# Editing a nanobody against a Chloroflexota ester cyclase

The target is an ester cyclase from a Chloroflexota bacterium. The site is formed mostly by helices and loops, where hydrophobic side chains lie among glycines and alanines.

Target sequence: MAITSAEMKLRQSREATIREHIDAENHHDPDRAVATFSSYQASYDVPSMGEAGQPADANAVRAMWVGIITAFPDIHIEPGPLYHGDNHVFMEVQMTGTQQADFAGIPATGRSFDARVACLYEFEEDQLVCERVYFDFAGIMRQLGVLPM

Starting nanobody: QVQLVESGGGLVQAGDSLRLSCAASGRTRGLGISGWFRQALGKEREFVAVILMFLDITYYTDSVKGRFTISRDNAKNTVYLQMNSLKPEDTAVYYCARRFLFLAGSTSDPETYNYWGQGTQVTVSS

Backbone model:
């Protein structure tokens, strides 16, 4: 399958956006992270949490990241290879953190997690509009001591 | 805009039961934690019960454990507080509240809640 010059430029723009997004997250800078989304839609979708896991505007996404870095002040995301589709980019990351404050209603555990997380970045042309996040929720809860092994 | 409306309060005798309801309307997307608080005359608002709606995990303040049960009906977007074996010290205005799931901070802290109902009076006579 041949990739046109226009498609190559689109892929490069999308990758630059994703790398800036992850760098902002690893520097614990919610404003930088939110700024990587389009001006008309910033959203997350965490299917394991149903509708509760769907912050759907810039303020909600920012608040989510403030909550994450407050609860996991050492949160770190190790990026993997990027795989391009027509309107999305897929990446697996390794995510680690230690829970130092209550989060999502789970009281602080003081325990760490280390999890592989699948990230699907949805684009409209070169504009990031949603990040969909898949992970082994039960596995993370077991590592944190919330669920039995 | 989210609206929360409590119902089911009233005057009852010690030992009676009541069921409070909290109906939510509007865009409740992301509001995955629902709680009940109460405020007796001259006192600060205190935590009663919470439900984490993604797993139906519940927590209760010690004074109501075994007597009160928080539950939900997703089809009706409604959260309930079943109050059994009521005591005069349960007399208070009861408030329901909802907050976004992905926030830090204790669910027993009223400052972490984004939306509040108007309150419903529960009076338990001796």
């Amino acid at each position: 399958m041949a990739i046109t010059s226009a498609e190559m430029k689109l892929r490069q723009s999308r990758e630059a956006t994703i790398r800036e997004h992850i760098d902002a997250e690893n520097h614990h800078d919610p404003d930088r992270a939110v700024a990587t989304f389009s001006s008309y839609q910033a959203s997350y979708d965490v299917p394991s949490m149903g509708e509760a896991g769907q912050p759907a505007d810039a303020n909600a996404v920012r608040a989510m990241w403030v909550g994450i870095i407050t609860a996991f002040p050492d949160i770190h995301i190790e990026p993997g290879p990027l795989y391009h589709g027509d309107n999305h980019v897929f990446m697996e990351v390794q995510m680690t953190g230690t829970q130092q404050a209550d989060f999502a209603g789970i009281p602080a555990t003081g325990r760490s997690f280390d999890a592989r997380v699948a990230c699907l970045y949805e684009f409209e042309e070169d504009q990031l509009v949603c990040e969909r996040v898949y992970f082994d929720f039960a596995g993370i809860m077991r590592q944190l001591g919330v669920l039995p092994m | 805009q989210v609206q929360l409306v409590e119902s089911g309060g009233g005057l009852v005798q010690a030992g009676d039961s009541l069921r409070l309801s909290c109906a939510a309307s509007g865009r409740t997307r992301g509001l995955g934690i629902s709680g009940w608080f109460r405020q007796a005359l001259g006192k600060e608002r205190e935590f009663v019960a919470v439900i984490l709606m993604f797993l139906d995990i519940t927590y209760y303040t010690d004074s109501v454990k075994g007597r009160f049960t928080i539950s939900r009906d997703n089809a009706k977007n409604t959260v309930y507080l079943q109050m059994n074996s009521l005591k005069p010290e349960d007399t208070a205005v009861y408030y329901c509240a909802r907050r976004f799931l992905f926030l830090a901070g204790s669910t027993s802290d009223p400052e972490t809640y984004n939306y509040w109902g108007q309150g419903t009076q529960v009076t338990v006579s001796s």

Residues are numbered sequentially along each chain, without an antibody numbering scheme. Every structure and every effect described here comes from computation, not measurement. Each step edits the working design, the best so far, and is compared with it.

## L52V

What happens when L52V shortens a leucine in CDR2?

Result: Predicted affinity stays about level, and the working design keeps leucine. Both side chains rest against target G105. Binder Y59 gains a hydrogen bond to that glycine's backbone, while CDR3 loses some packing and a backbone hydrogen bond, changes that may offset each other.

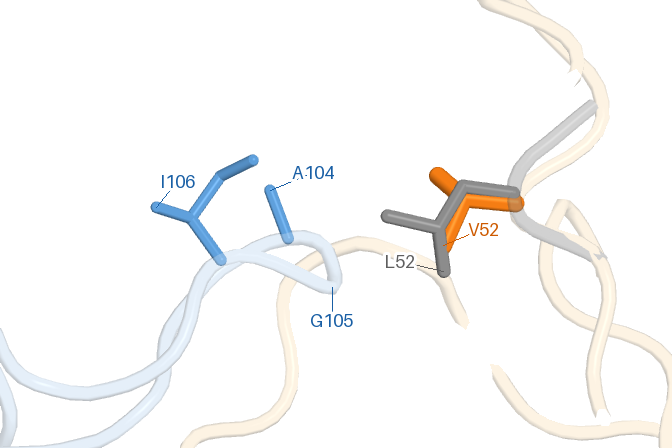
L52V beside target A104, G105 and I106, with the old side chain gray, the new one orange and target residues blue. Only one of the repeated predictions is pictured each time, with dashes for its possible hydrogen bonds; only those that persist from model to model count as bonds in the text.

## L101P

How does a proline in CDR3, L101P, fare?

Result: Predicted affinity falls sharply, so leucine stays. Proline still touches target A52 and A104 but misses target M49. It gains a backbone hydrogen bond to target A104, while binder L103 loses its own. The rigid ring may force the loop into a less suitable shape.

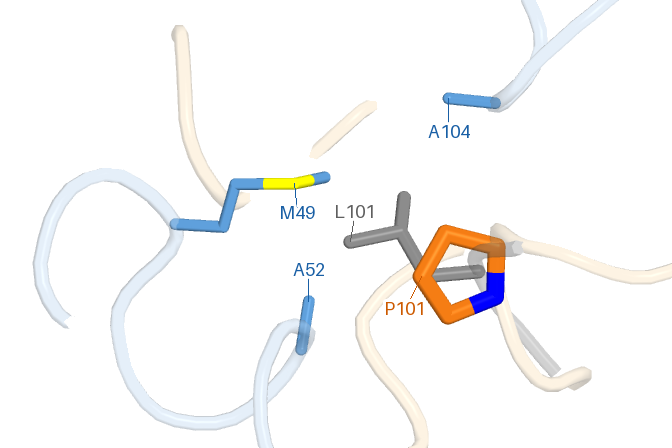
L101P with target M49, A52 and A104.

## F54L

What does F54L, trading a CDR2 ring for a branched side chain, do?

Result: The edit is predicted to diminish binding greatly and is dropped. Phenylalanine lies against target M49 and F137, both good partners for an aromatic ring. With leucine the nanobody cannot be placed reliably, so the ring's importance is only an inference.

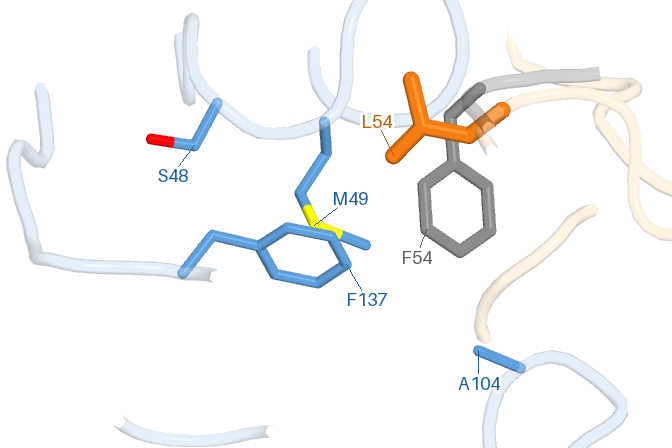
F54L with target S48, M49, A104 and F137.

## S106K

What follows when S106K adds a positive charge to CDR3?

Result: Predicted affinity rises, and S106K joins the working design. Serine and lysine both only graze target D102, so direct contacts do not explain the gain. Longer-range attraction between lysine and that aspartate is one possibility.

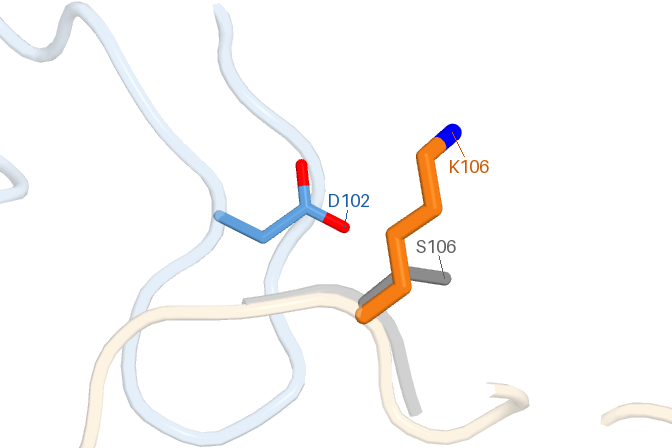
S106K near target D102.

## R29F

What if R29F replaces a CDR1 arginine with phenylalanine?

Result: This is predicted to diminish binding, and arginine remains. It lies along target E51 and Q54, polar neighbors that probably suit its long, charged side chain. Phenylalanine finds no lasting partner, the nanobody shifts, and binder G30 loses its backbone hydrogen bond to target E51.

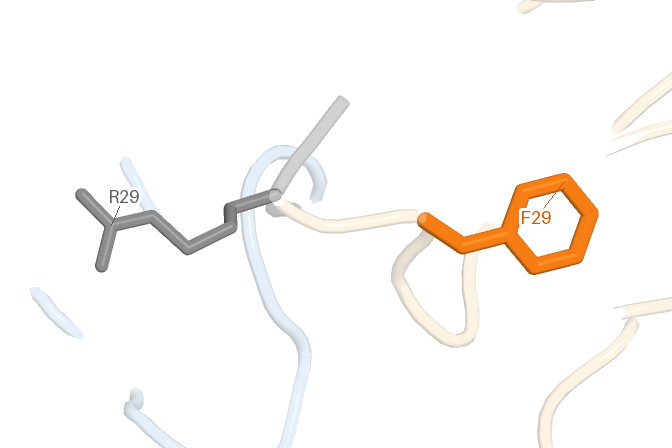
R29F, with the old binder overlaid on the new pose.

## F102Y

How does the interface respond to F102Y, an added hydroxyl in CDR3?

Result: Predicted affinity falls, so the edit is set aside. Phenylalanine nestles among target V46, M49, G53, P55, M64 and F103. Tyrosine hydrogen-bonds to the backbone of target G53 but loses target V46, and binder G30 switches its backbone bond from target E51 to A52. The new bond may not repay the cost of fitting a hydroxyl into this largely nonpolar pocket.

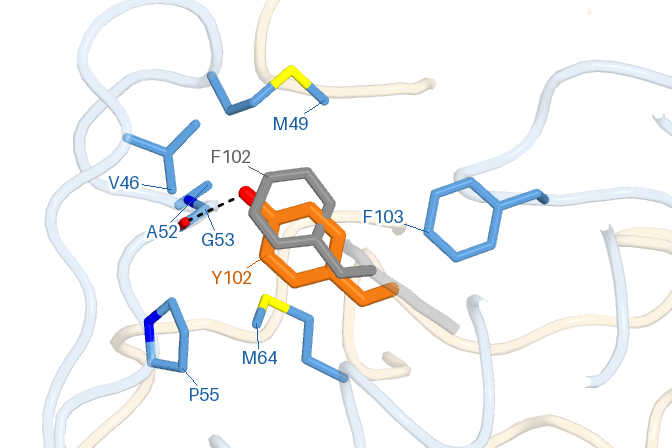
F102Y among target V46, M49, G53, P55, M64 and F103.

## A104S

What comes of A104S, which makes a small CDR3 residue polar?

Result: Predicted binding is essentially unchanged, and alanine is retained. Either residue sits against G67 and T70 on a target helix. Serine seems small enough to fit, but its hydroxyl gains no hydrogen bond to the target.

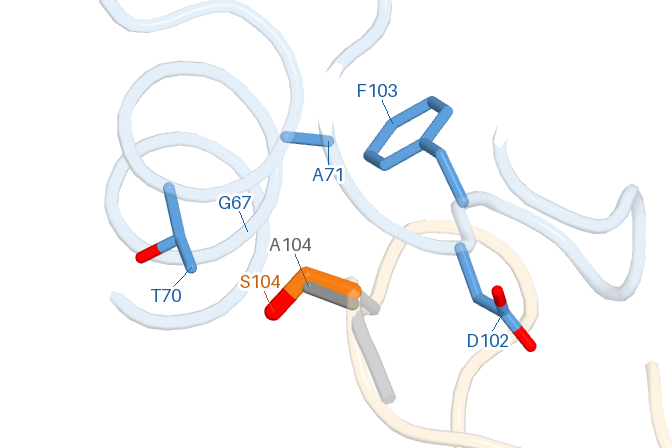
Binder edit A104S with target G67, T70, A71, D102 and F103.

## L101A

What happens when L101A trims the CDR3 leucine to a methyl group?

Result: The edit is predicted to boost binding and is carried forward with S106K. Leucine contacts target M49, A52 and A104, whereas alanine only brushes the last two. Binder F54 now packs against those same two alanines, suggesting that the smaller neighbor gives its ring room. Unlike proline, alanine frees this space without locking the backbone.

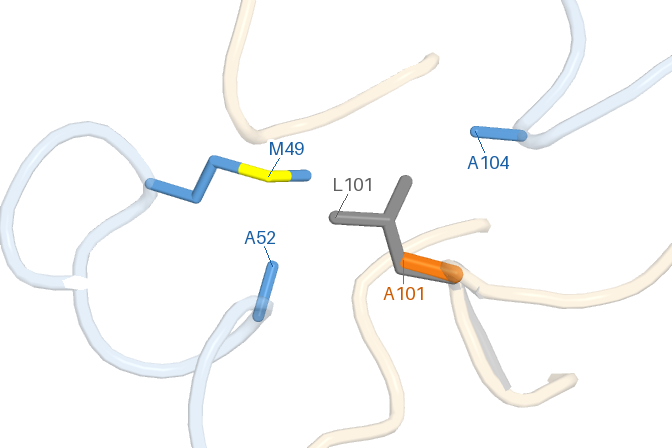
L101A with target M49, A52 and A104.

## G30F

How does G30F, a ring in place of a CDR1 glycine, play out?

Result: Predicted affinity falls steeply, and glycine stays. Phenylalanine preserves the backbone hydrogen bond to target E51 and adds contact with target P55. Elsewhere, despite some gains, binder Y59 loses its hydrogen bond to target G105, and binder A104 leaves target G67. The added bulk may disturb how the other loops sit.

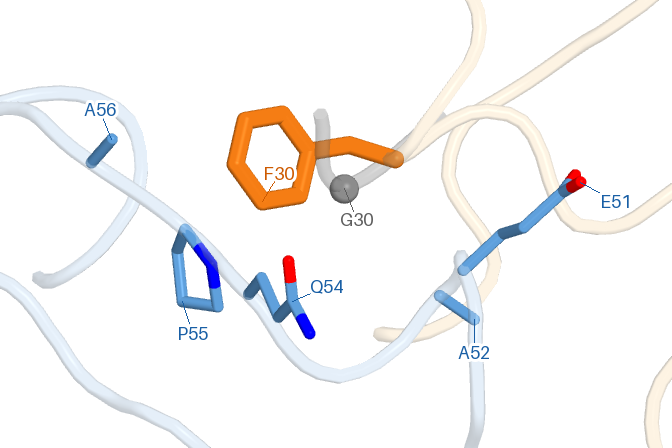
G30F with target E51, A52, Q54, P55 and A56.

## I33F

What is the effect of enlarging a hydrophobic CDR1 residue through I33F?

Result: I33F is predicted to diminish binding and is not kept. Isoleucine touches target A104, and phenylalanine reaches target G105 as well. Binder F54, however, gives up target A52 and A104 and meets target S48, so the two rings may be competing for space.

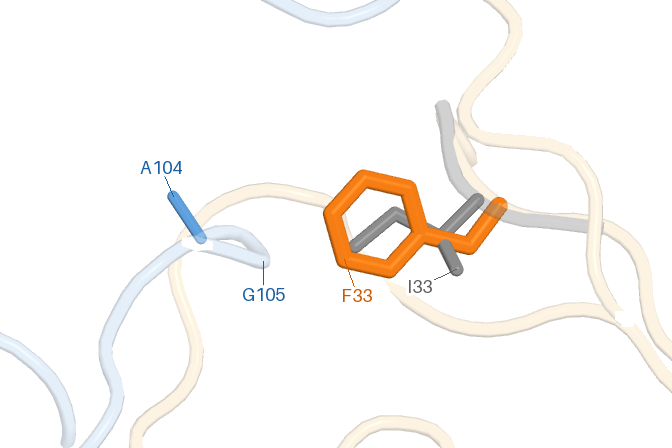
I33F beside target A104 and G105.

## G105A

What does a methyl group added to CDR3 by G105A do?

Result: Predicted affinity rises, making the working design L101A/G105A/S106K. Glycine's backbone hydrogen bond to target D102 disappears, and alanine hardly meets that residue. Meanwhile binder F100 gains packing against target P55, A63 and M64, although binder F102 and L103 lose some. Alanine may favor a loop shape that brings F100 onto the target.

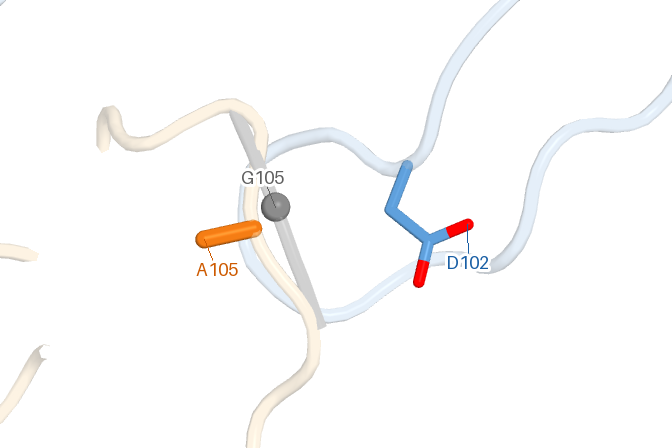
Binder edit G105A near target D102.

## G30Y

How does tyrosine fare at the CDR1 glycine, in G30Y?

Result: Predicted affinity falls, and the working design keeps glycine. Tyrosine retains the backbone bond to target E51 and reaches target A52, P55 and A60. But binder T28 and R29 lose their hold on target E51, and binder F100 loses target P55. The ring's contacts seem to come at its neighbors' expense.

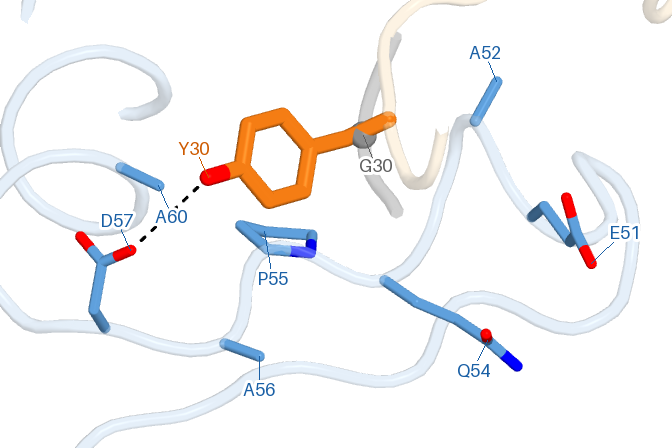
G30Y with target E51, A52, P55 and A60.

## F54W

What if F54W puts a larger ring in CDR2?

Result: Predicted affinity holds about steady, so phenylalanine remains. Tryptophan keeps the contacts with target M49, A52 and A104 but loses target F137, while binder A104 picks up target A71. A broader aromatic face appears to serve about equally well.

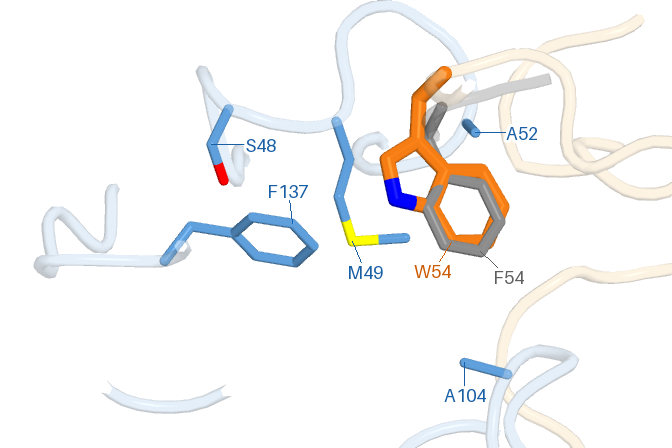
F54W with target S48, M49, A52, A104 and F137.

## F54Y

What changes when F54Y adds a hydroxyl to that CDR2 ring?

Result: Little changes in predicted binding, and the edit is not adopted. Tyrosine preserves the packing against target M49, A52, A104 and F137 and adds a hydrogen bond to the backbone of target A104. That bond may merely replace those the hydroxyl would make with water.

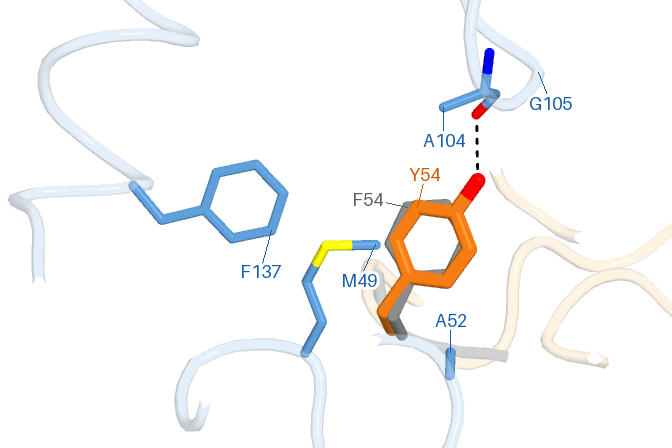
F54Y with target M49, A52, A104, G105 and F137.

## F100I

What follows when F100I swaps a CDR3 ring for a branched side chain?

Result: The swap is predicted to diminish binding, so phenylalanine stays. Its ring spans target P55, A60, A63 and M64, whereas isoleucine makes no consistent contact. Hydrophobicity without the ring's reach is apparently not enough.

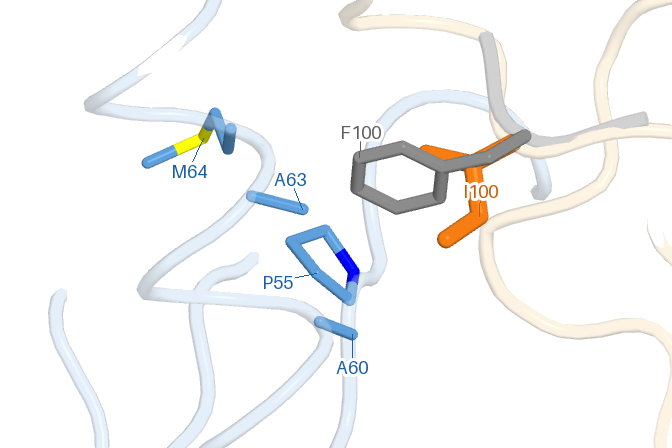
F100I with target P55, A60, A63 and M64.

## L101A/G105A/S106K

The best design overall carries L101A/G105A/S106K, all in CDR3. Its predicted affinity is far above that of the starting nanobody, and its interface is modelled with confidence.

Final sequence: QVQLVESGGGLVQAGDSLRLSCAASGRTRGLGISGWFRQALGKEREFVAVILMFLDITYYTDSVKGRFTISRDNAKNTVYLQMNSLKPEDTAVYYCARRFAFLAAKTSDPETYNYWGQGTQVTVSS

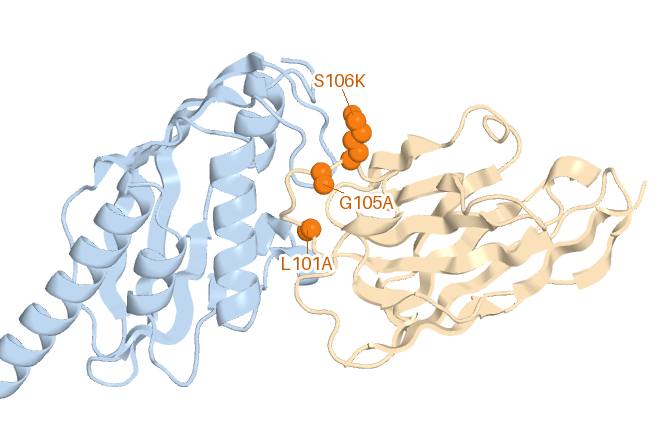
The final complex, with the target pale blue, the binder pale orange and the side chains of L101A/G105A/S106K as orange spheres.

What does this target want from a binder?

The predictions favor aromatic rings on the target's nonpolar patches. Binder F102 fills the pocket around target M49, M64 and F103, and binder F100 covers target P55 and the neighboring helix. Binder position 54 lies over target M49, A52 and A104, where phenylalanine, tyrosine and tryptophan do about equally well.

Around these rings, the predictions favor alanine at binder positions 101 and 105, apparently because it lets the rings settle, and lysine at 106, near target D102. Binder T28, R29 and G30 hold the polar edge at target E51, while binder Y59 and L103 hydrogen-bond to the backbone of target G105 and A104, respectively.

In the binder, the predictions argue against rings at 29, 30 or 33, proline at 101, a hydroxyl on the ring at 102, and branched aliphatic replacements at 54 or 100. On this surface, an edit's effect on its neighbors appears to matter as much as the contacts it makes itself.